# Designing a minibinder against an Enterococcus thiamine-phosphate synthase

This site asks a binder to solve two chemical problems at once. Its loops and short stretches of helix and strand expose greasy side chains, which pack well against other nonpolar groups, among acids, bases and bare backbone that need polar partners once water is displaced. The target is the secondary thiamine-phosphate synthase enzyme from Enterococcus, possibly one domain of it. Nothing here was measured: all structures and outcomes come from computational prediction.

Target sequence: MLKQISVFSEGFEFYQDITSMVNEHLMQSVEKDGMVSICAKGSTTALVTMRFEKGVIKDLLFFLEKLYPSGTKDNHFELTRDPNGMAHIKNILLGNSQSLAYMNRKLILPEKHRLVFFDFDLRTSQREIYLNY

Starting binder, 82 residues: DDYDEFIDDLAAELEDANDEDAEFLMQIVMFFVRRASKIRRKARSGEISPAEARRQMRELRREFRAAVAEFRAARREEERRQ

Folding the sequences together gives this model.
Amino acid sequence: MLKQISVFSEGFEFYQDITSMVNEHLMQSVEKDGMVSICAKGSTTALVTMRFEKGVIKDLLFFLEKLYPSGTKDNHFELTRDPNGMAHIKNILLGNSQSLAYMNRKLILPEKHRLVFFDFDLRTSQREIYLNY
Amino acid sequence: DDYDEFIDDLAAELEDANDEDAEFLMQIVMFFVRRASKIRRKARSGEISPAEARRQMRELRREFRAAVAEFRAARREEERRQ
């Protein structure tokens, strides 16, 4: 059954813990236990499970910036004149979908881990995230 | 005043840039994107008021325009000397 979450992204390295939003949908699941598929629609977004705290977030963003600095004149810019090539690469590196187990209608995650949505594009945007469970 | 309007202004400067200028302009643009994003986050967290955030965004837009104008003037002078 396909369900939808909507997130208002503030752009540029936006992130939001969406674990509770997913768990709220799972509370309506026919099955108590199972798998949920979660897919973001944007081409510059990402879905990751991670230890969710300021230190790890800052380290992740620093590492991604070191790998592909924002402001690099790249082939995406050459072809489209859009300066968001770094956002597309970060989407590819992190991945834009997850398949997660749930038990008793709640996501199974390691201790202190959350499901985190990222948006690396420059502009604000209303983002759609699809759930199948 | 709006963050997205500012992002549009930044992107517009890059759209018409030749390849030589674009390399330097992208660094300028990203410097201003980071500052704009910081202002917006401060407003969301309550560190500054919405009115103060609009004031800082207006100032940042003026700084950006001045930075681009200075860059373009320097490029024209360099080309004239060649």

The binder meets the target with two helices and the loop between them. Each variant is built on the baseline, meaning the best design so far, and compared with it.

## Y3L + R34T

Y3L + R34T seems to diminish predicted affinity sharply. In helix 1, Y3 hydrogen-bonds to the backbone of target L122 and rests against T124, whereas leucine finds no lasting contact. In helix 2, T34 still touches target F12 but cannot make the arginine's salt bridge to E65. Either lost polar link could be responsible, and the baseline stays.

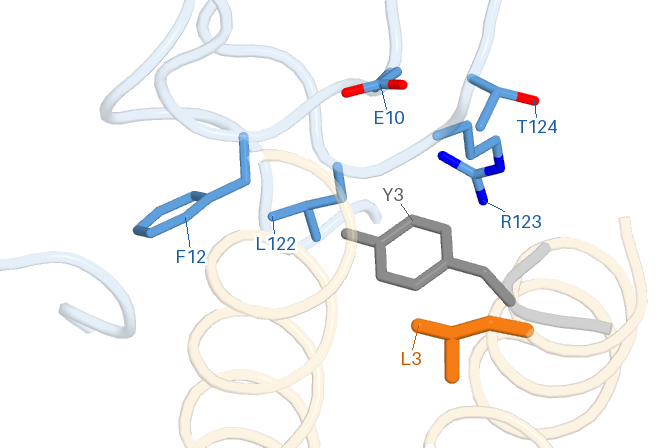
Y3L near target F12, L122 and T124, with the old side chain gray, the new one orange and target residues blue. Each close-up shows one of several predicted models, with close polar atoms joined by dashes; the text goes by what most predictions agree on, which may be fewer bonds.

## L14Y + D19N

Let's talk about L14Y + D19N. It is predicted to hurt binding badly. Tyrosine keeps the leucine's packing on target F77 and P83 and reaches G71, but trades a backbone hydrogen bond to R81 for one to G71. N19 gives up the salt bridge to target R81. Binder M26 also loses target T72 and K73, so the larger ring may disturb its neighbours. Neither swap is kept.

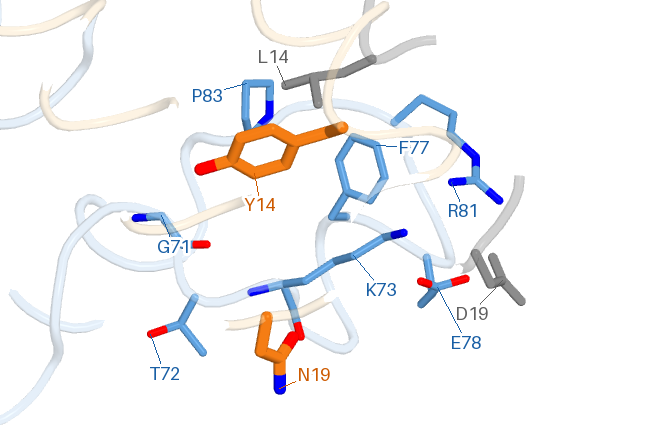
L14Y + D19N among target G71, F77, E78, R81 and P83.

## M30F + R40K

M30F + R40K is worth a look, because it improves predicted binding. In helix 2, F30 keeps the methionine's contacts with target F12, S70, G71, M86 and L122 and adds P83; a rigid ring plausibly fills this largely nonpolar hollow better. Where R40 only grazes the target, K40 lies against E10 and hydrogen-bonds to its backbone. Binder R34 also gains a salt bridge to target E13. The credit cannot be divided, and both swaps enter the baseline.

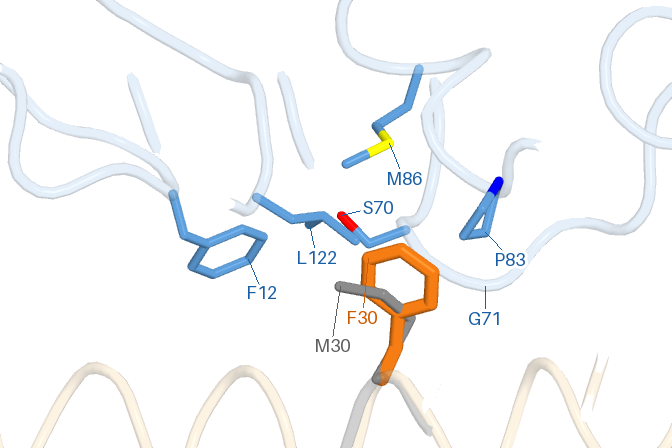
M30F surrounded by target F12, S70, G71, P83, M86 and L122.

## A11D + S37R

A11D + S37R seems to leave predicted affinity intact. D11 turns a glancing contact with target R123 into a salt bridge. S37 touches only target F12, while R37 stretches along E10, G11 and F12 and hydrogen-bonds to the F12 backbone. Binder K40 loses its hydrogen bond to target E10. The added contacts bring no net gain, and the baseline stays.

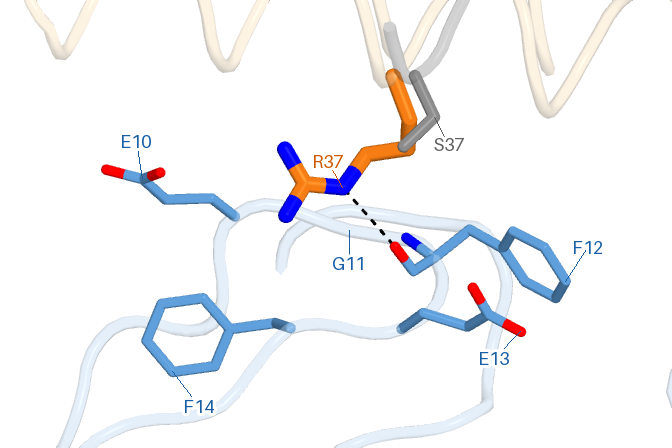
S37R beside target E10, G11, F12 and E13.

## M26L + K40M

Let's talk about M26L + K40M. It makes little difference to modelled binding. L26 holds on to target G71, K73 and F77 but lets go of P83, and M40 only brushes target E10, without the lysine's hydrogen bond. Binder Y3 gains contacts with target G11, F12 and L122, which may compensate. The baseline is unchanged.

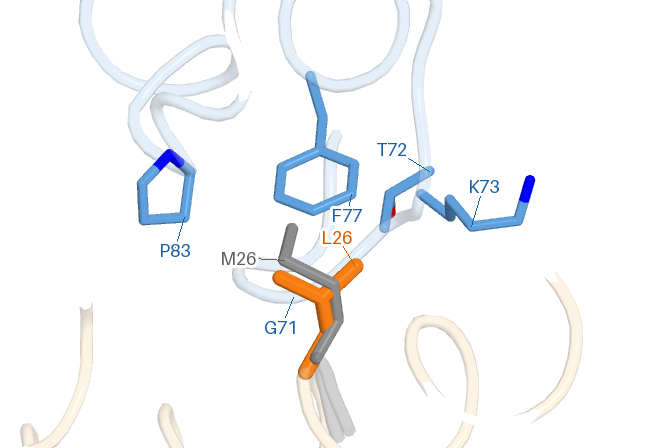
M26L against target G71, K73, F77 and P83.

## M26F + F30W

M26F + F30W is worth a look, because it severely impairs predicted binding. F26 keeps the methionine's partners and adds target T72. W30 stays in the hollow but loses target F12, and binder R34 loses its bridge to target E13. Enlarging two side chains a helical turn apart may overfill the space, so the baseline keeps M26 and F30.

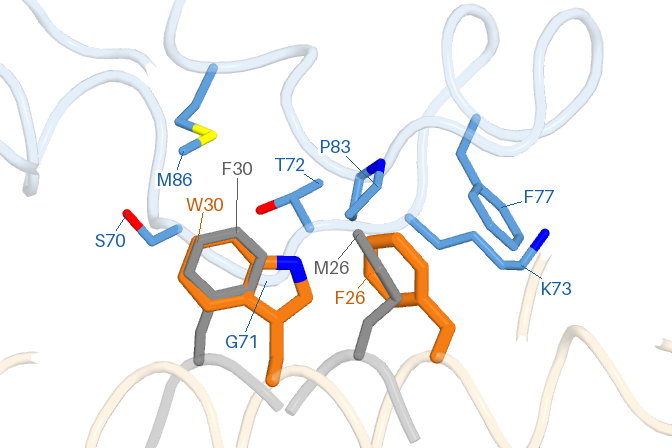
M26F + F30W near target G71, F77, P83 and M86.

## I7R + E15K

I7R + E15K seems to diminish computed affinity greatly. I7 packs against target L122 and R123, whereas R7 puts a positive charge next to R123. Binder Y3, D4 and D8 each lose a polar link to that target loop. Position 15 only skims target R81 as either residue, which makes I7R the likelier cause. The baseline stands.

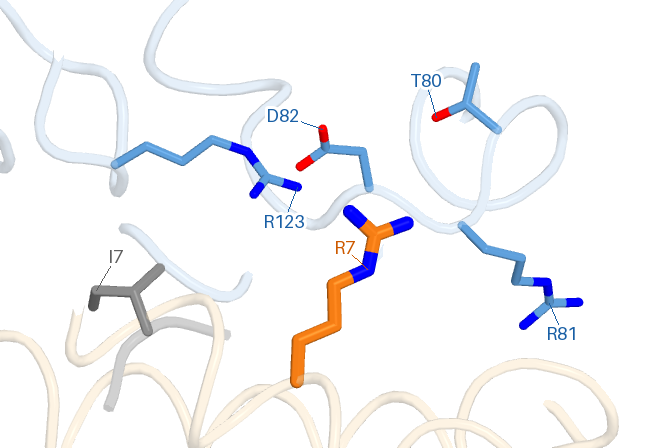
I7R near target R81, D82 and R123, with the old binder overlaid on the new pose.

## D1M + S37R

Let's talk about D1M + S37R. It is expected to help binding. At the binder's tip, D1 scarcely meets target T124 and M1 has no stable contact. R37 again covers target E10, G11 and F12 and bonds to the F12 backbone, while binder Y3 gains target G11 and F12 and binder K40 loses its hydrogen bond. These changes also appear with A11D + S37R, so they do not explain the different outcome. Both swaps join the baseline.

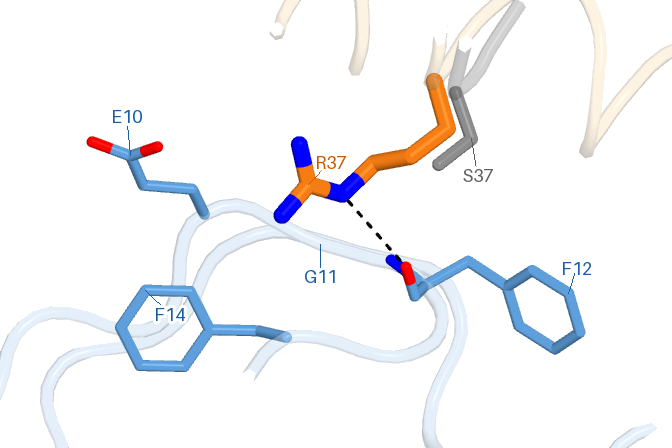
S37R alongside target E10, G11, F12 and F14.

## M26L + K40M

M26L + K40M is worth a look on the updated baseline, because it hardly moves predicted binding. Leucine retains target G71, K73 and F77 while dropping T72 and P83, and M40 loses the lysine's contact with target E10. Those contacts appear dispensable, but the baseline stays.

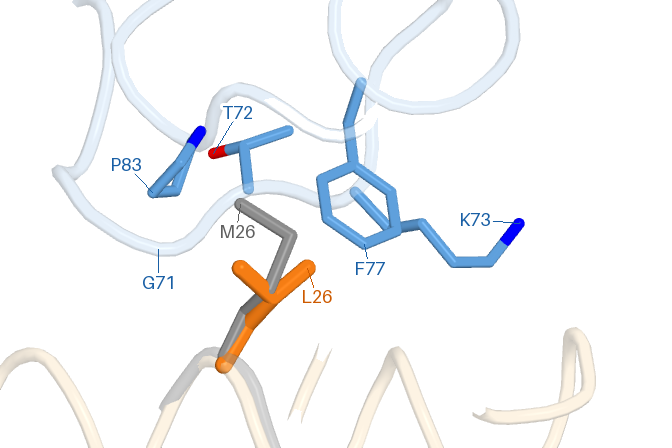
M26L near target G71, T72, K73, F77 and P83.

## I7R + E23R

I7R + E23R seems to diminish predicted affinity steeply. R7 forms a salt bridge with target D82 in place of the isoleucine's packing on L122 and R123, and binder Y3 loses its backbone partners on the target. R23 gives up the glutamate's contact with target K73 and only grazes P69, S70 and G71. Both I7R variants loosen helix 1, suggesting that it depends on nonpolar packing here. Neither swap is kept.

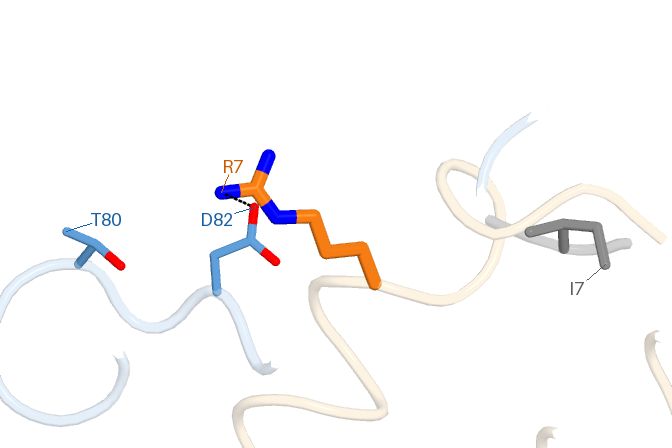
I7R near target T80 and D82, with the old binder superimposed on the new pose.

## D4Y + E15R

Let's talk about D4Y + E15R. It is predicted to hurt binding a great deal. D4 hydrogen-bonds to both the side chain and backbone of target T124. Y4 instead bonds to target D82 and leans on L122 and R123, while R15 loses the glutamate's faint contact with R81. The pose shifts, and binder Y3 exchanges target G11, F12 and L122 for P83. The small acid probably helps hold helix 1 in register. The baseline stays.

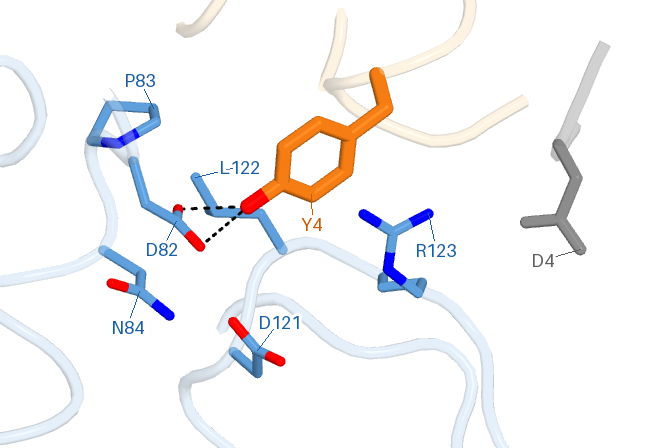
D4Y near target D82, P83, L122 and R123, with the old binder overlaid on the new pose.

## M26L + A43D

M26L + A43D is worth a look, because it leaves modelled binding about where it was. L26 again keeps target G71, K73 and F77 without T72 and P83. Position 43 has no lasting target contact as either residue, which probably explains why a charge is tolerated there. The baseline does not change.

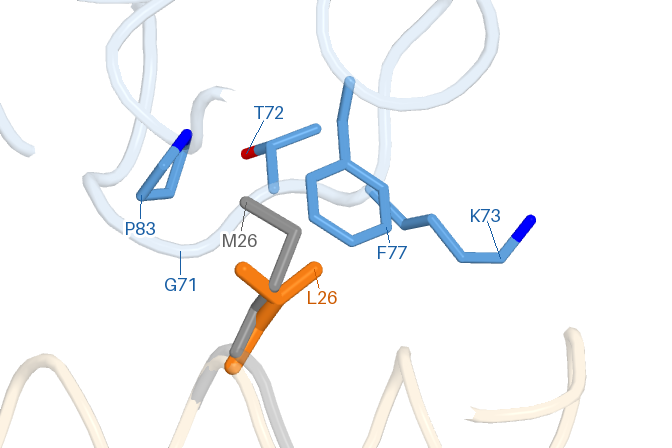
M26L beside target G71, K73 and F77.

## D8N + L14W

D8N + L14W seems to diminish predicted affinity. N8 reduces the salt bridge with target R123 to a neutral hydrogen bond. W14 keeps the packing on target F77 and P83 and adds hydrogen bonds to R81. The missing charge, the added bulk or both may outweigh those bonds, and the baseline stays.

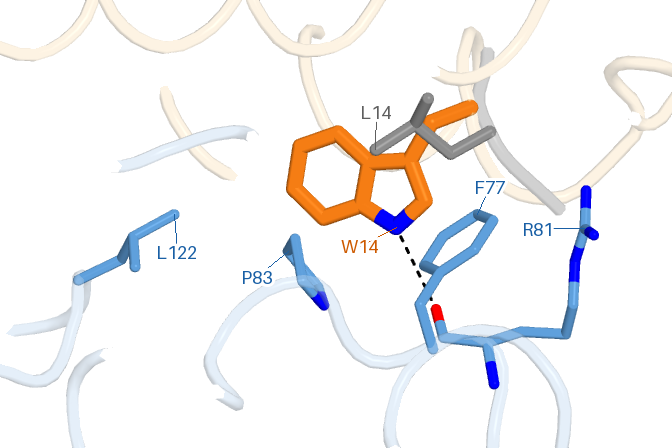
L14W among target F77, R81, P83 and L122.

## F30Q + R41E

Let's talk about F30Q + R41E. It is predicted to hurt binding severely, and no reliable pose emerges from which to read new contacts. F30 fills the central hollow, whereas R41 only brushes target F12. A polar amide in that hollow is the likelier problem, although E41 also adds negative charge to a helix facing target glutamates. The baseline is retained.

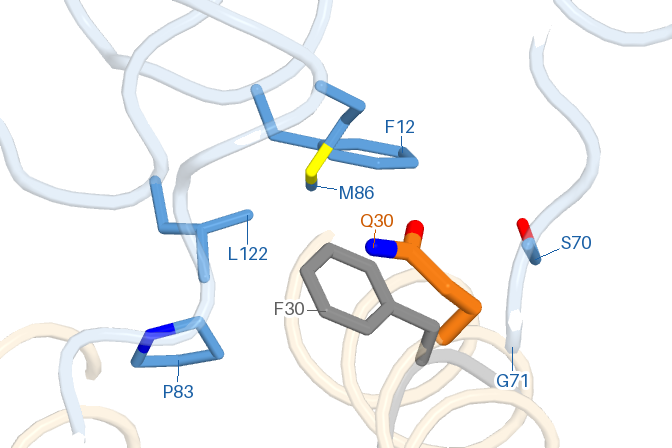
F30Q with target F12, S70, G71, P83, M86 and L122.

## R34L + R44E

R34L + R44E is worth a look, because it greatly impairs computed binding. L34 still touches target F12 but forfeits the salt bridges to E13 and E65. E44 turns a salt bridge with target E10 into a like-charge encounter. Binder R37 picks up target E13 but leaves E10 and G11. This acidic edge appears to need positive partners, and the baseline stays.

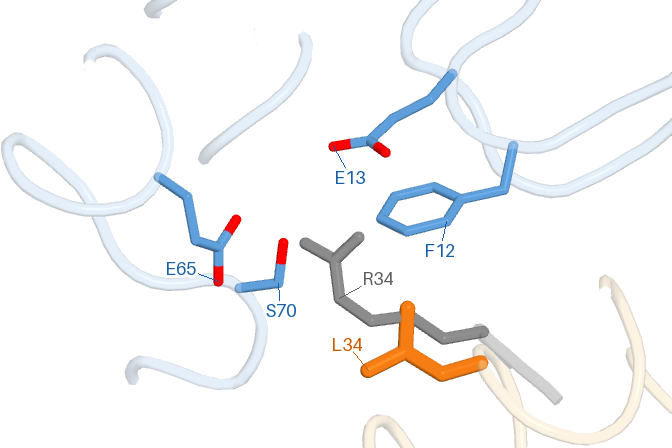
R34L near target F12, E13, E65 and S70.

## E15R + D19I

E15R + D19I seems to leave predicted affinity intact. Position 15 still only skims target R81. I19 loses the salt bridge to target R81, but escapes repulsion from E78 and packs against K73 and E78, plausibly an even trade. This hints that D4Y, more than E15R, drives the earlier loss with that pair. The baseline stays.

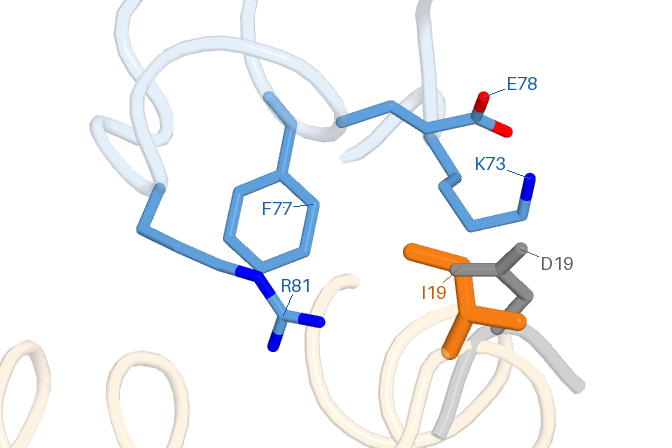
D19I among target K73, F77, E78 and R81.

## The resulting design

The best design carries D1M + M30F + S37R + R40K. It is predicted to bind far better than the starting design, with a confidently modelled interface.

Final sequence: MDYDEFIDDLAAELEDANDEDAEFLMQIVFFFVRRARKIKRKARSGEISPAEARRQMRELRREFRAAVAEFRAARREEERRQ

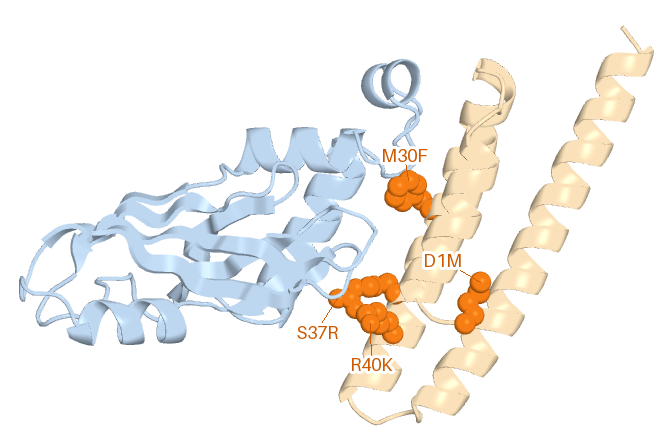
The whole final complex, with the target pale blue, the binder pale orange and side chains that differ from the start as orange spheres.

## What this target wants

Every variant pairs two swaps, so preferences at single positions are inferences. At the centre, the predictions favor phenylalanine at binder position 30, in the hollow lined by target F12, P83, M86 and L122. Beside it, they favor moderate nonpolar side chains against target F77: leucine at 14, and methionine or leucine at 26. Variants with larger aromatics at these positions, or a polar residue at 30, fare worse.

On helix 1, the predictions favor Y3 for backbone hydrogen bonds, D4 for target T124, a nonpolar I7 against target L122 and R123, and an acidic D8 for R123. On helix 2, they favor arginines at 34, 37 and 44 along the patch formed by target E10, F12, E13 and E65. Binder positions 19, 40 and 43 appear more forgiving. The changes to avoid are arginine at 7, a bulky ring at 4, and stripping or reversing the positive charges that face the target's glutamates.